# Worked Example: Antibody Mutations at a Helix-and-Loop Surface

The target is a transcriptional regulator from Lactonifactor that contains an XRE-family HTH domain.

Target sequence: MDFQTNLRCLRKAKGLTQQEMADIFNLQRQSYCNYENGHRMPPMDLLVAMADFFSVSLDVLVRGTVALEDQHNPTLPVLTRETIYILTAYQKLPPSTRKELIDYLTFKLERLSD

Starting antibody, heavy chain (HC) and light chain (LC): VH: EVQLVESGGGLVQPGGSLRLSCAASGFTLSNNSMSWVRQAPGKGLEWVSVILGSGGIGYADSVKGRFTISRHNSKNTLYLQMNSLRAEDTAVYYCARLNLDDSVWGQGTTVTVSS VL: DIVMTQSPSFLSASVGDRVTITCRASQGIRFFLAWYQQKPGKAPKLLIYAASSLQSGVPSRFSGSGSGTEFTLTISSLQPEDFATYYCQQNYDPLPLTFGQGTKLEIK

The predicted pose of the binder on its target:
Amino acid sequence: MDFQTNLRCLRKAKGLTQQEMADIFNLQRQSYCNYENGHRMPPMDLLVAMADFFSVSLDVLVRGTVALEDQHNPTLPVLTRETIYILTAYQKLPPSTRKELIDYLTFKLERLSD
Amino acid sequence: EVQLVESGGGLVQPGGSLRLSCAASGFTLSNNSMSWVRQAPGKGLEWVSVILGSGGIGYADSVKGRFTISRHNSKNTLYLQMNSLRAEDTAVYYCARLNLDDSVWGQGTTVTVSS
Amino acid sequence: DIVMTQSPSFLSASVGDRVTITCRASQGIRFFLAWYQQKPGKAPKLLIYAASSLQSGVPSRFSGSGSGTEFTLTISSLQPEDFATYYCQQNYDPLPLTFGQGTKLEIK
């Protein structure tokens, strides 16, 4: 999901118009509209202000990364598609195979410190 | 070219009224928050009033009930109706668009309230 | 209302000096702070927006820093044209936008 789609979804979830968003950030209406339609990317300080306003991380705002904690379990880290695949695949494995995988991962991690 | 031009200032007696106008060019006034900011002689900048693009309106406590901000969208013009004027309202009045990453100010129009 | 307090109110300095003006907000305003320069008989001129972003055409000797409640305008080496009054302004709450009381920078 791209930035402009994420921004639009977050705005609509708060029930705000584009003009109201422009008012909140002291922007011209067209400047805000250009962020939502993909004609412009906001500067970094404005991106941070938008993330703070929506109470989301920059990662959620910019890349659309969805943390499991935001949906189902707030104690889990922010997860990528790769991480979700790894976790779901691990849950399907028999206990003995899970142990073998953990042992192999542990071995590889110890070798990185060399 | 983006421009704001104020008019309507002048000399008025206490208790009198004036209407200030601010003609905008180069942008659509109703797509923006627009402010009146004043500066008394030798003093600092004082926000007076705002009208948001969405239509929300705010006033400084010192002018609430006496001043009315409005806009005429087809004329692209901002107004400040000032009633029950007092000596302490003597100032240069600026029309301004105060955006996060830019500002546009008029040249100011002088209001003098003197008996 | 968000009260903006500048320090100092008056500053006397010589050409070539490094000067620092501070602005404190009565509550957190994140990055929503602007710095203006005003010369007698002129409208204010925007120097710094979003706390630290330099406006186009403003000399690089001007810089802004800070976030939250504490903000600083720095002029690294004063020039004759920098003697003016400086204002901070918060853009966090548009009802109302508020200004600091100003800092007058005079030649020593």

Every structure and outcome described here was computed; "better" and "worse" reflect predicted interface scores, not measured affinities. Antibody residues carry an HC or LC label and are numbered sequentially along each chain.

## CDR-H1 with the light-chain loops

The first variant combined HC N31D in CDR-H1 with LC N91L in CDR-L3. In the starting antibody, HC N31 lay against target R29 and shared a backbone-backbone hydrogen bond with it, while the backbone of LC N91 hydrogen-bonded to target N26. When N31D/N91L was put into the binder, affinity for the target was predicted to rise. HC D31 kept both contacts with R29 and added a backbone hydrogen bond to target Q19; LC L91 kept its hydrogen bond and now also rested against N26. An acidic side chain beside a basic arginine is a plausible source of the gain, but the two mutations were not separated. Both were carried forward.

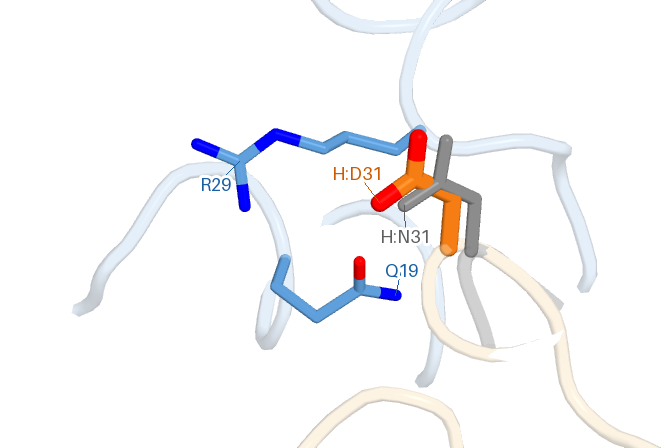
Close-up of HC N31D near target Q19 and R29, with the old side chain in gray, the new one in orange and the target residues in blue. Throughout, dashed lines are the polar contacts of just the one model drawn; some don't hold up in repeat predictions, and the text doesn't count them.

The next variant joined LC R30K in CDR-L1 to LC D93N in CDR-L3. LC R30 lay over target A49 and D52 and formed a salt bridge with D52; LC D93 had no lasting contact with the target. Relative to the parent sequence, R30K/D93N probably bound better, according to the prediction. LC K30 preserved the salt bridge and the contact with A49, as expected when one basic residue replaces another, and LC N93 still touched nothing on the target. The contacts therefore do not explain the improvement. Both mutations joined the parent sequence.

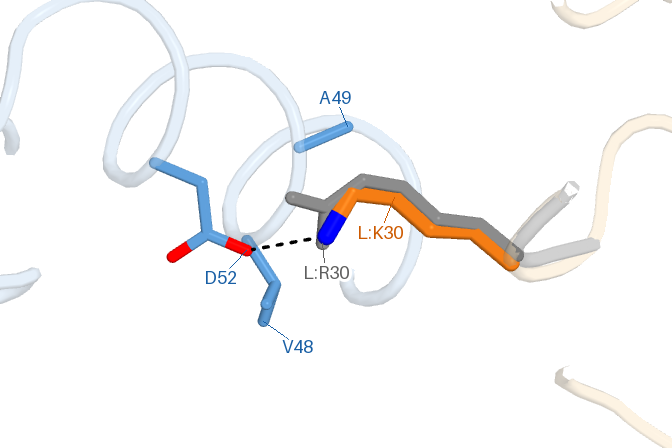
Close-up of LC R30K beside target V48, A49 and D52.

HC M34I, in CDR-H1, was then paired with LC L91P, in CDR-L3. HC M34 made no steady contact with the target, whereas LC L91 held N26 through a backbone hydrogen bond and side-chain packing. What M34I/L91P did to binding, by prediction, was weaken it. LC P91 retained the hydrogen bond but not the packing. Elsewhere, LC F31 came away from target L46 and LC F32 from target F25, although the backbone of HC L98 gained a hydrogen bond to N26. The loss of nonpolar contact probably outweighed that gain, though which mutation caused it is unresolved. The parent sequence stayed unchanged.

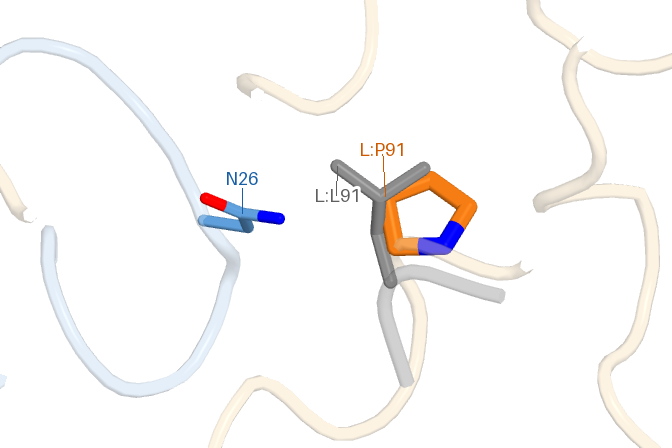
Close-up of LC L91P beside target N26.

## Around target N26: CDR-H3 and CDR-L3

Two leucines were exchanged for serine together: HC L100S in CDR-H3 and LC L91S in CDR-L3. HC L100 shared a backbone-backbone hydrogen bond with target N26 and packed against N26 and L27; LC L91 approached N26 from the light chain. By prediction, L100S/L91S appeared to compromise binding severely. The model could not place this variant reliably, so its new contacts cannot be described. Serine is smaller and more polar than leucine, so lost nonpolar packing is a reasonable inference for the pair. The parent sequence was retained.

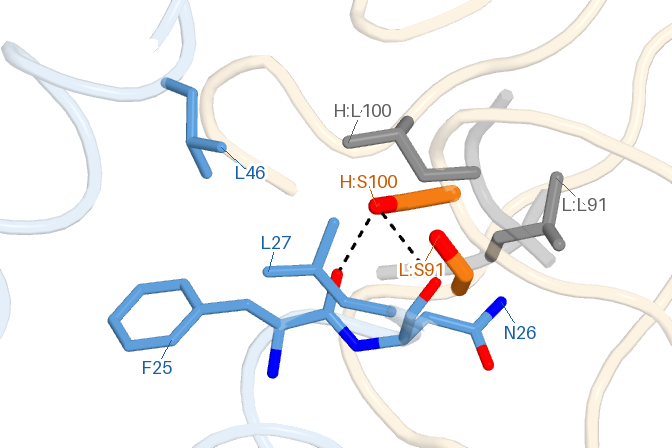
Close-up of HC L100S and LC L91S near target F25, N26, L27 and L46.

The following variant carried a single mutation, LC P96S, in CDR-L3. LC P96 had no steady contact with the target. P96S on the light chain: predicted binding was up against the parent sequence. LC S96 made no steady contact either, so the benefit, if real, was indirect, and the contacts do not reveal its origin. The mutation was kept, giving a parent sequence with HC N31D and LC R30K, N91L, D93N and P96S.

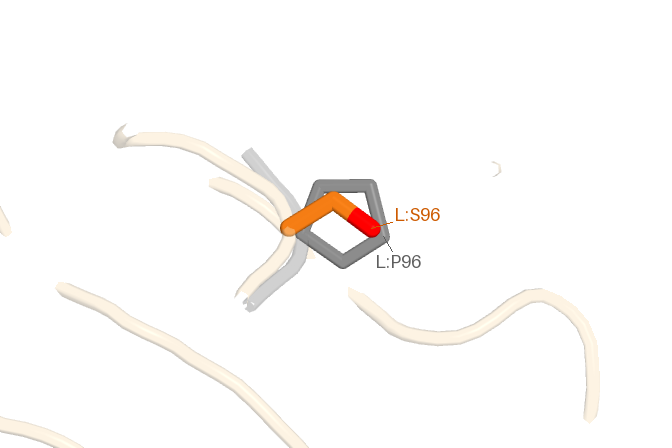
Close-up of LC P96S, with no target residue close enough to be drawn.

## CDR-H1, CDR-L1 and CDR-H2

HC N32Q in CDR-H1 was tested with LC F31I in CDR-L1. HC N32 rested on target Q28, and LC F31 packed against target D45 and L46. Predicted affinity following N32Q/F31I turned out much lower. No dependable pose emerged for the variant. Isoleucine is nonpolar but lacks the aromatic ring of phenylalanine, which may have mattered here; the longer side chain of HC Q32 is an equally open possibility. Neither mutation was adopted.

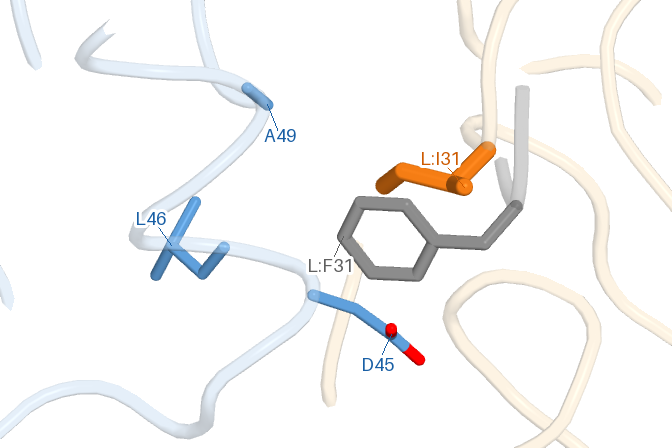
Close-up of LC F31I near target D45, L46 and A49.

In CDR-H2, HC L52V was combined with HC G53L. HC L52 packed against target D23, and the backbone of HC G53 hydrogen-bonded to the same residue. When L52V/G53L was put into the binder, affinity was predicted to fall sharply. HC V52 still met D23, and HC L53 kept the backbone hydrogen bond while reaching target Q19 and R29. LC P94 also gained contact with D23. However, HC D31 lost its hydrogen bond to Q19, and HC N32 lost its packing on Q28. The bulk added at position 53 may have disturbed these neighbors, so new contacts did not guarantee a better interface. The parent sequence was unchanged.

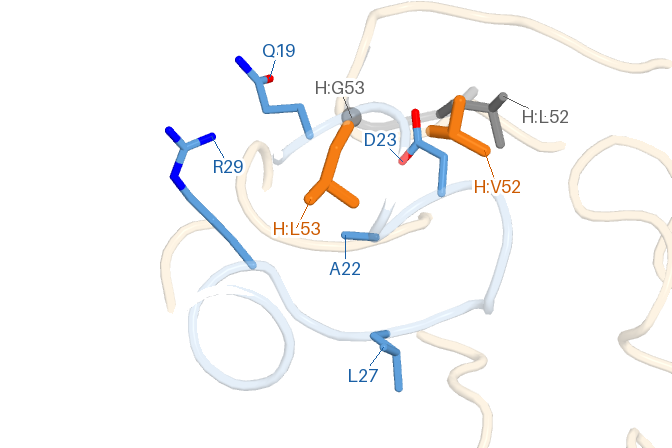
Close-up of HC L52V and HC G53L near target Q19, A22, D23, L27 and R29.

HC N32L and HC S33I then changed adjacent positions in CDR-H1. HC N32 lay against target Q28, while HC S33 made only slight contact with target D23. Relative to the parent sequence, N32L/S33I probably bound far worse, by prediction. The variant's placement was too uncertain to yield a list of contacts. Two nonpolar side chains may have suited the polar Q28 and acidic D23 poorly, but the pair does not show which position mattered more. Neither mutation went forward.

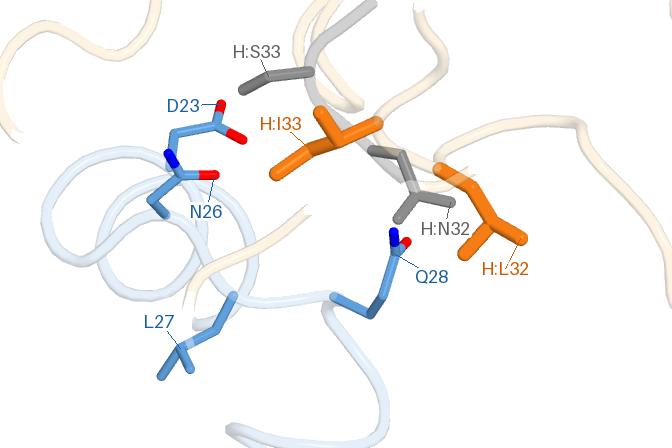
Close-up of HC N32L and HC S33I near target D23, N26, L27 and Q28.

## HC R97 and its surroundings

HC R97F replaced a basic side chain in CDR-H3 with an aromatic one. HC R97 touched target Q28 only lightly. What R97F did to binding, by prediction, was weaken it greatly. HC F97 actually packed more firmly against Q28, so the loss cannot be blamed on missing contact there. Removal of the positive charge is one possible cause. The arginine stayed.

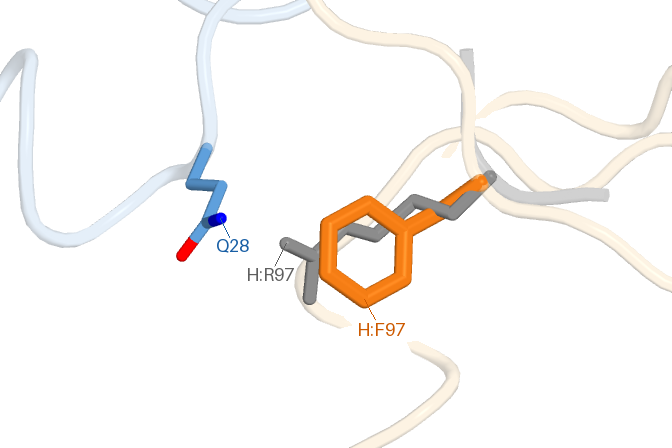
Close-up of HC R97F beside target Q28.

The same position was next changed to a small polar residue, HC R97S, from the same light contact with Q28. By prediction, R97S appeared to compromise binding severely. HC S97 had no steady contact with the target, and HC D31 lost its hydrogen bond to Q19. Serine and phenylalanine differ in size and polarity, but both lack arginine's charge, which is consistent with a role for that charge. The contacts do not show what that role would be. HC R97 was again retained.

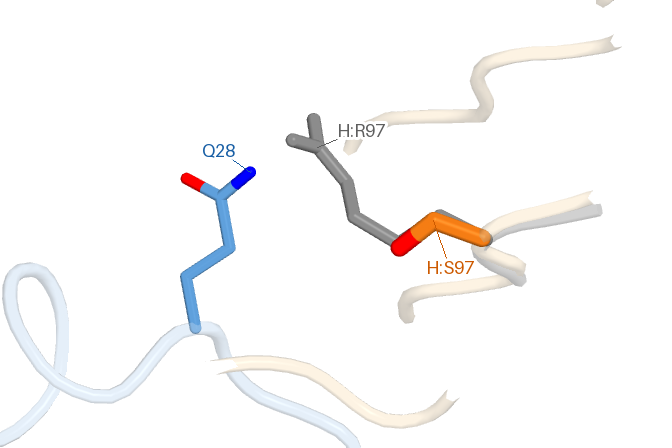
Close-up of HC R97S beside target Q28.

Attention returned to CDR-H2 with HC G53R and HC S54R. HC G53 and HC S54 each made a backbone hydrogen bond to target D23, and HC S54 formed a further hydrogen bond with it. G53R/S54R on the heavy chain: predicted binding was far down against the parent sequence. No reliable pose was available. Arginine could in principle attract acidic D23, but two large side chains replacing small ones may have been hard to accommodate. The parent sequence remained as before.

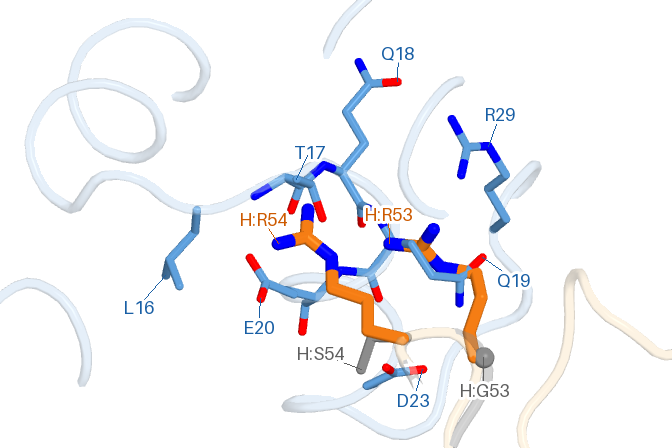
Close-up of HC G53R and HC S54R laid onto the parent's pose, near target L16, T17, Q18, Q19, E20, D23 and R29.

HC N32L was now combined with HC R97S. In the parent sequence, both positions met target Q28, HC N32 by packing and HC R97 only lightly. Predicted affinity following N32L/R97S turned out much lower. HC L32 still packed against Q28, HC S97 had no steady contact, and HC D31 lost its packing on target R29. Since R97S alone had also fared far worse, it probably contributed here; the separate effect of N32L remained unknown. Both mutations were set aside.

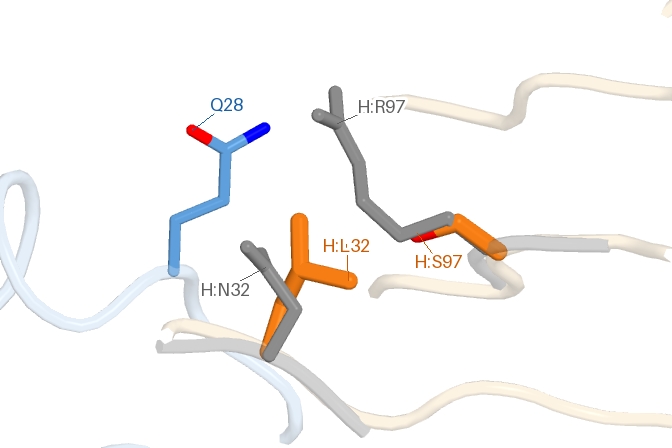
Close-up of HC N32L and HC R97S beside target Q28.

## Charge and aromatic contacts in the CDR loops

HC D31G removed the side chain introduced earlier in CDR-H1, alongside LC L91Y in CDR-L3. HC D31 had hydrogen bonds to target Q19 and R29 and packed against R29; LC L91 held N26. When D31G/L91Y was put into the binder, affinity was predicted to fall sharply. The new contacts could not be modelled with confidence. Glycine offers no negative charge near R29, a likely disadvantage, but the tyrosine's effect was not isolated. The parent sequence kept D31 and L91.

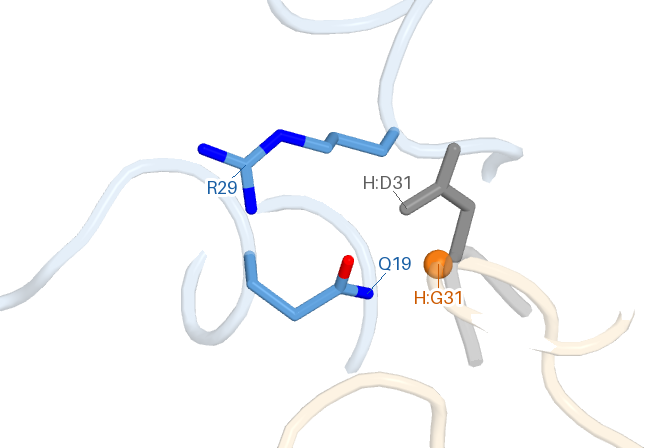
Close-up of HC D31G laid onto the parent's pose, near target Q19 and R29.

In CDR-L1, LC K30E was paired with LC F31Y. LC K30 formed a salt bridge with target D52, and LC F31 packed against target D45 and L46. Relative to the parent sequence, K30E/F31Y probably bound far worse, by prediction. LC E30 placed a negative charge close to the negative D52, while LC Y31 still met D45 but no longer L46. Repulsion between like charges is the clearest likely contributor, though the tyrosine may have added to the loss. Neither change was kept.

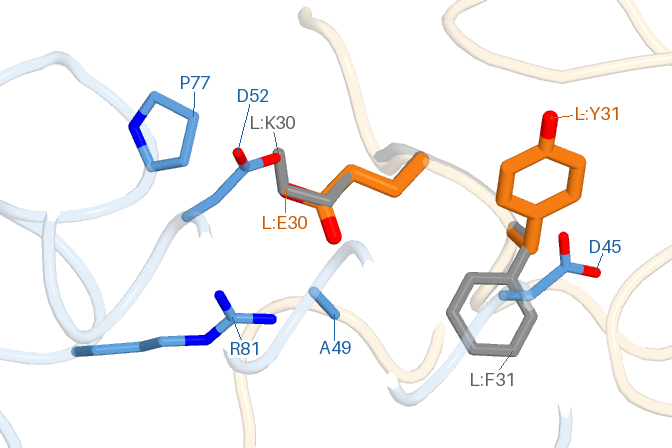
Close-up of LC K30E and LC F31Y, with the old binder laid onto the new pose, near target D45, A49, D52, P77 and R81.

HC G53S was joined to LC F31R. HC G53 offered its backbone hydrogen bond to target D23; LC F31 lay against D45 and L46. What G53S/F31R did to binding, by prediction, was weaken it greatly. The variant had no trustworthy modelled contacts. Arginine might attract acidic D45, but it is a poorer match than phenylalanine for nonpolar L46, which may help explain the loss. The contribution of HC G53S was not separated. The parent sequence did not change.

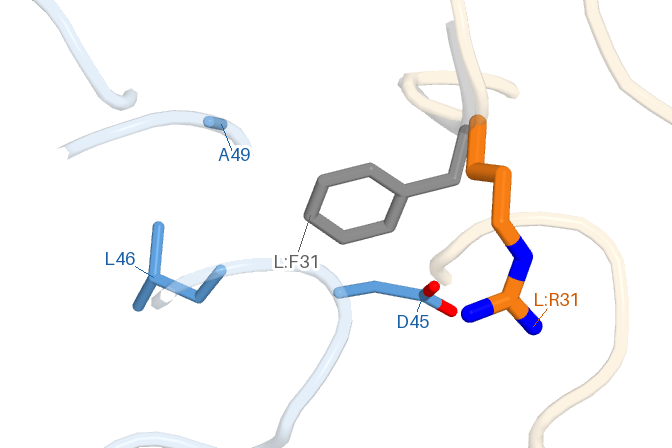
Close-up of LC F31R laid onto the parent's pose, near target D45, L46 and A49.

The next variant contained HC N32D in CDR-H1 and HC L100F in CDR-H3. HC N32 packed against target Q28, and HC L100 engaged N26 and L27. By prediction, N32D/L100F appeared to compromise binding severely. Its interface could not be resolved with confidence. Phenylalanine is nonpolar like leucine but larger, so it may have fitted poorly; the new charge at HC position 32 could also have contributed. Both original residues stayed.

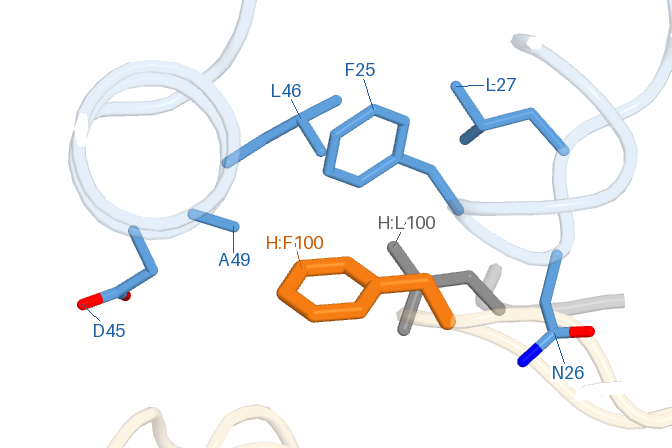
Close-up of HC L100F near target F25, N26, L27, D45, L46 and A49.

HC N99D in CDR-H3 accompanied LC K30R in CDR-L1. HC N99 lightly touched target N26, L27 and Q28, while LC K30 held D52. N99D/K30R on the binder: predicted binding was far down against the parent sequence. LC R30 kept the salt bridge and packed over A49 and D52. HC D99 retained only slight contact with N26 and Q28, and HC N32 lost its packing on Q28. The negative charge introduced at HC position 99 may have been unfavorable, but the contacts do not settle the cause. Neither mutation was carried forward.

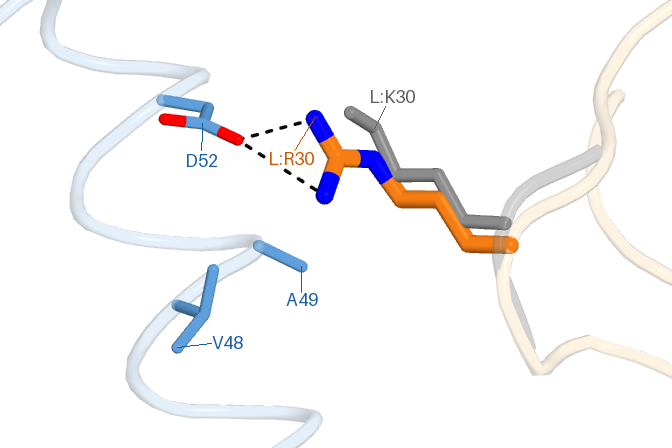
Close-up of LC K30R near target V48, A49 and D52.

Finally, LC F32Y in CDR-L1 was combined with LC P94F in CDR-L3. LC F32 packed against target F25 and A49, and LC P94 lightly touched D23, I24 and N26. Predicted affinity following F32Y/P94F turned out much lower. No firm pose supported a description of the new contacts. Tyrosine's added hydroxyl may have suited the nonpolar F25 and A49 less well, but the larger side chain at LC position 94 was also untested alone. The parent sequence was left intact.

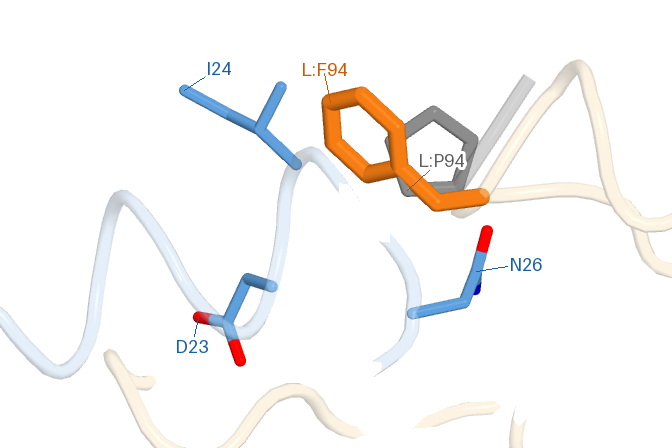
Close-up of LC P94F near target D23, I24 and N26.

## The final antibody and what this target wants

The best design overall carried HC N31D and LC R30K, N91L, D93N and P96S. It was predicted to bind far better than the starting antibody, with moderate confidence in its modelled interface.

Final antibody, heavy and light chains: VH: EVQLVESGGGLVQPGGSLRLSCAASGFTLSDNSMSWVRQAPGKGLEWVSVILGSGGIGYADSVKGRFTISRHNSKNTLYLQMNSLRAEDTAVYYCARLNLDDSVWGQGTTVTVSS VL: DIVMTQSPSFLSASVGDRVTITCRASQGIKFFLAWYQQKPGKAPKLLIYAASSLQSGVPSRFSGSGSGTEFTLTISSLQPEDFATYYCQQLYNPLSLTFGQGTKLEIK

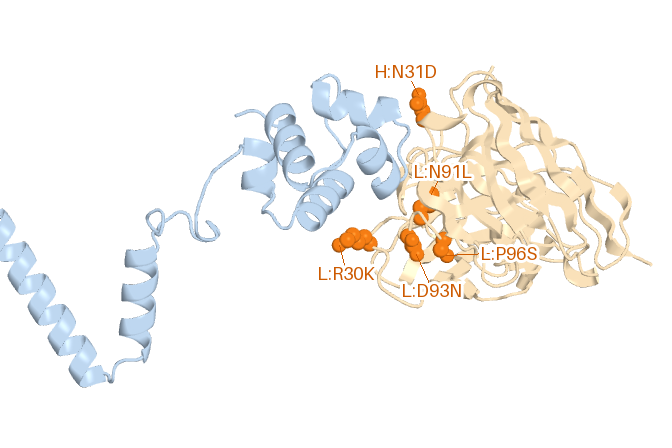
The whole final complex, with the target in pale blue, the binder in pale orange and the side chains that differ from the start as orange spheres.

Around target R29 and Q19, the predictions favor an acidic residue at HC 31, although its effect was never isolated. At HC 32, asparagine beside Q28 is the safest choice; glutamine, leucine and aspartate appeared only in losing combinations. HC R97 has firmer support, because phenylalanine and serine each fared far worse alone.

Near D23, the predictions favor keeping HC L52, a compact glycine at HC 53 and serine at HC 54. Bulky replacements are best avoided there, but even serine at HC 53 came within a losing pair. Around N26 and L27, leucine is favored at both HC 100 and LC 91, with HC N99 retained; those preferences also rest on combined mutations.

On the light-chain side, a basic residue at LC 30 suits D52, with lysine present in the best design and glutamate a poor charge match. Phenylalanine at LC 31 and LC 32 supplies nonpolar, aromatic contact near L46, F25 and A49. The predictions advise against giving up that character, though no replacement there was tested alone. LC N93 and S96 are worth keeping, but their lack of direct contact leaves their benefit unexplained.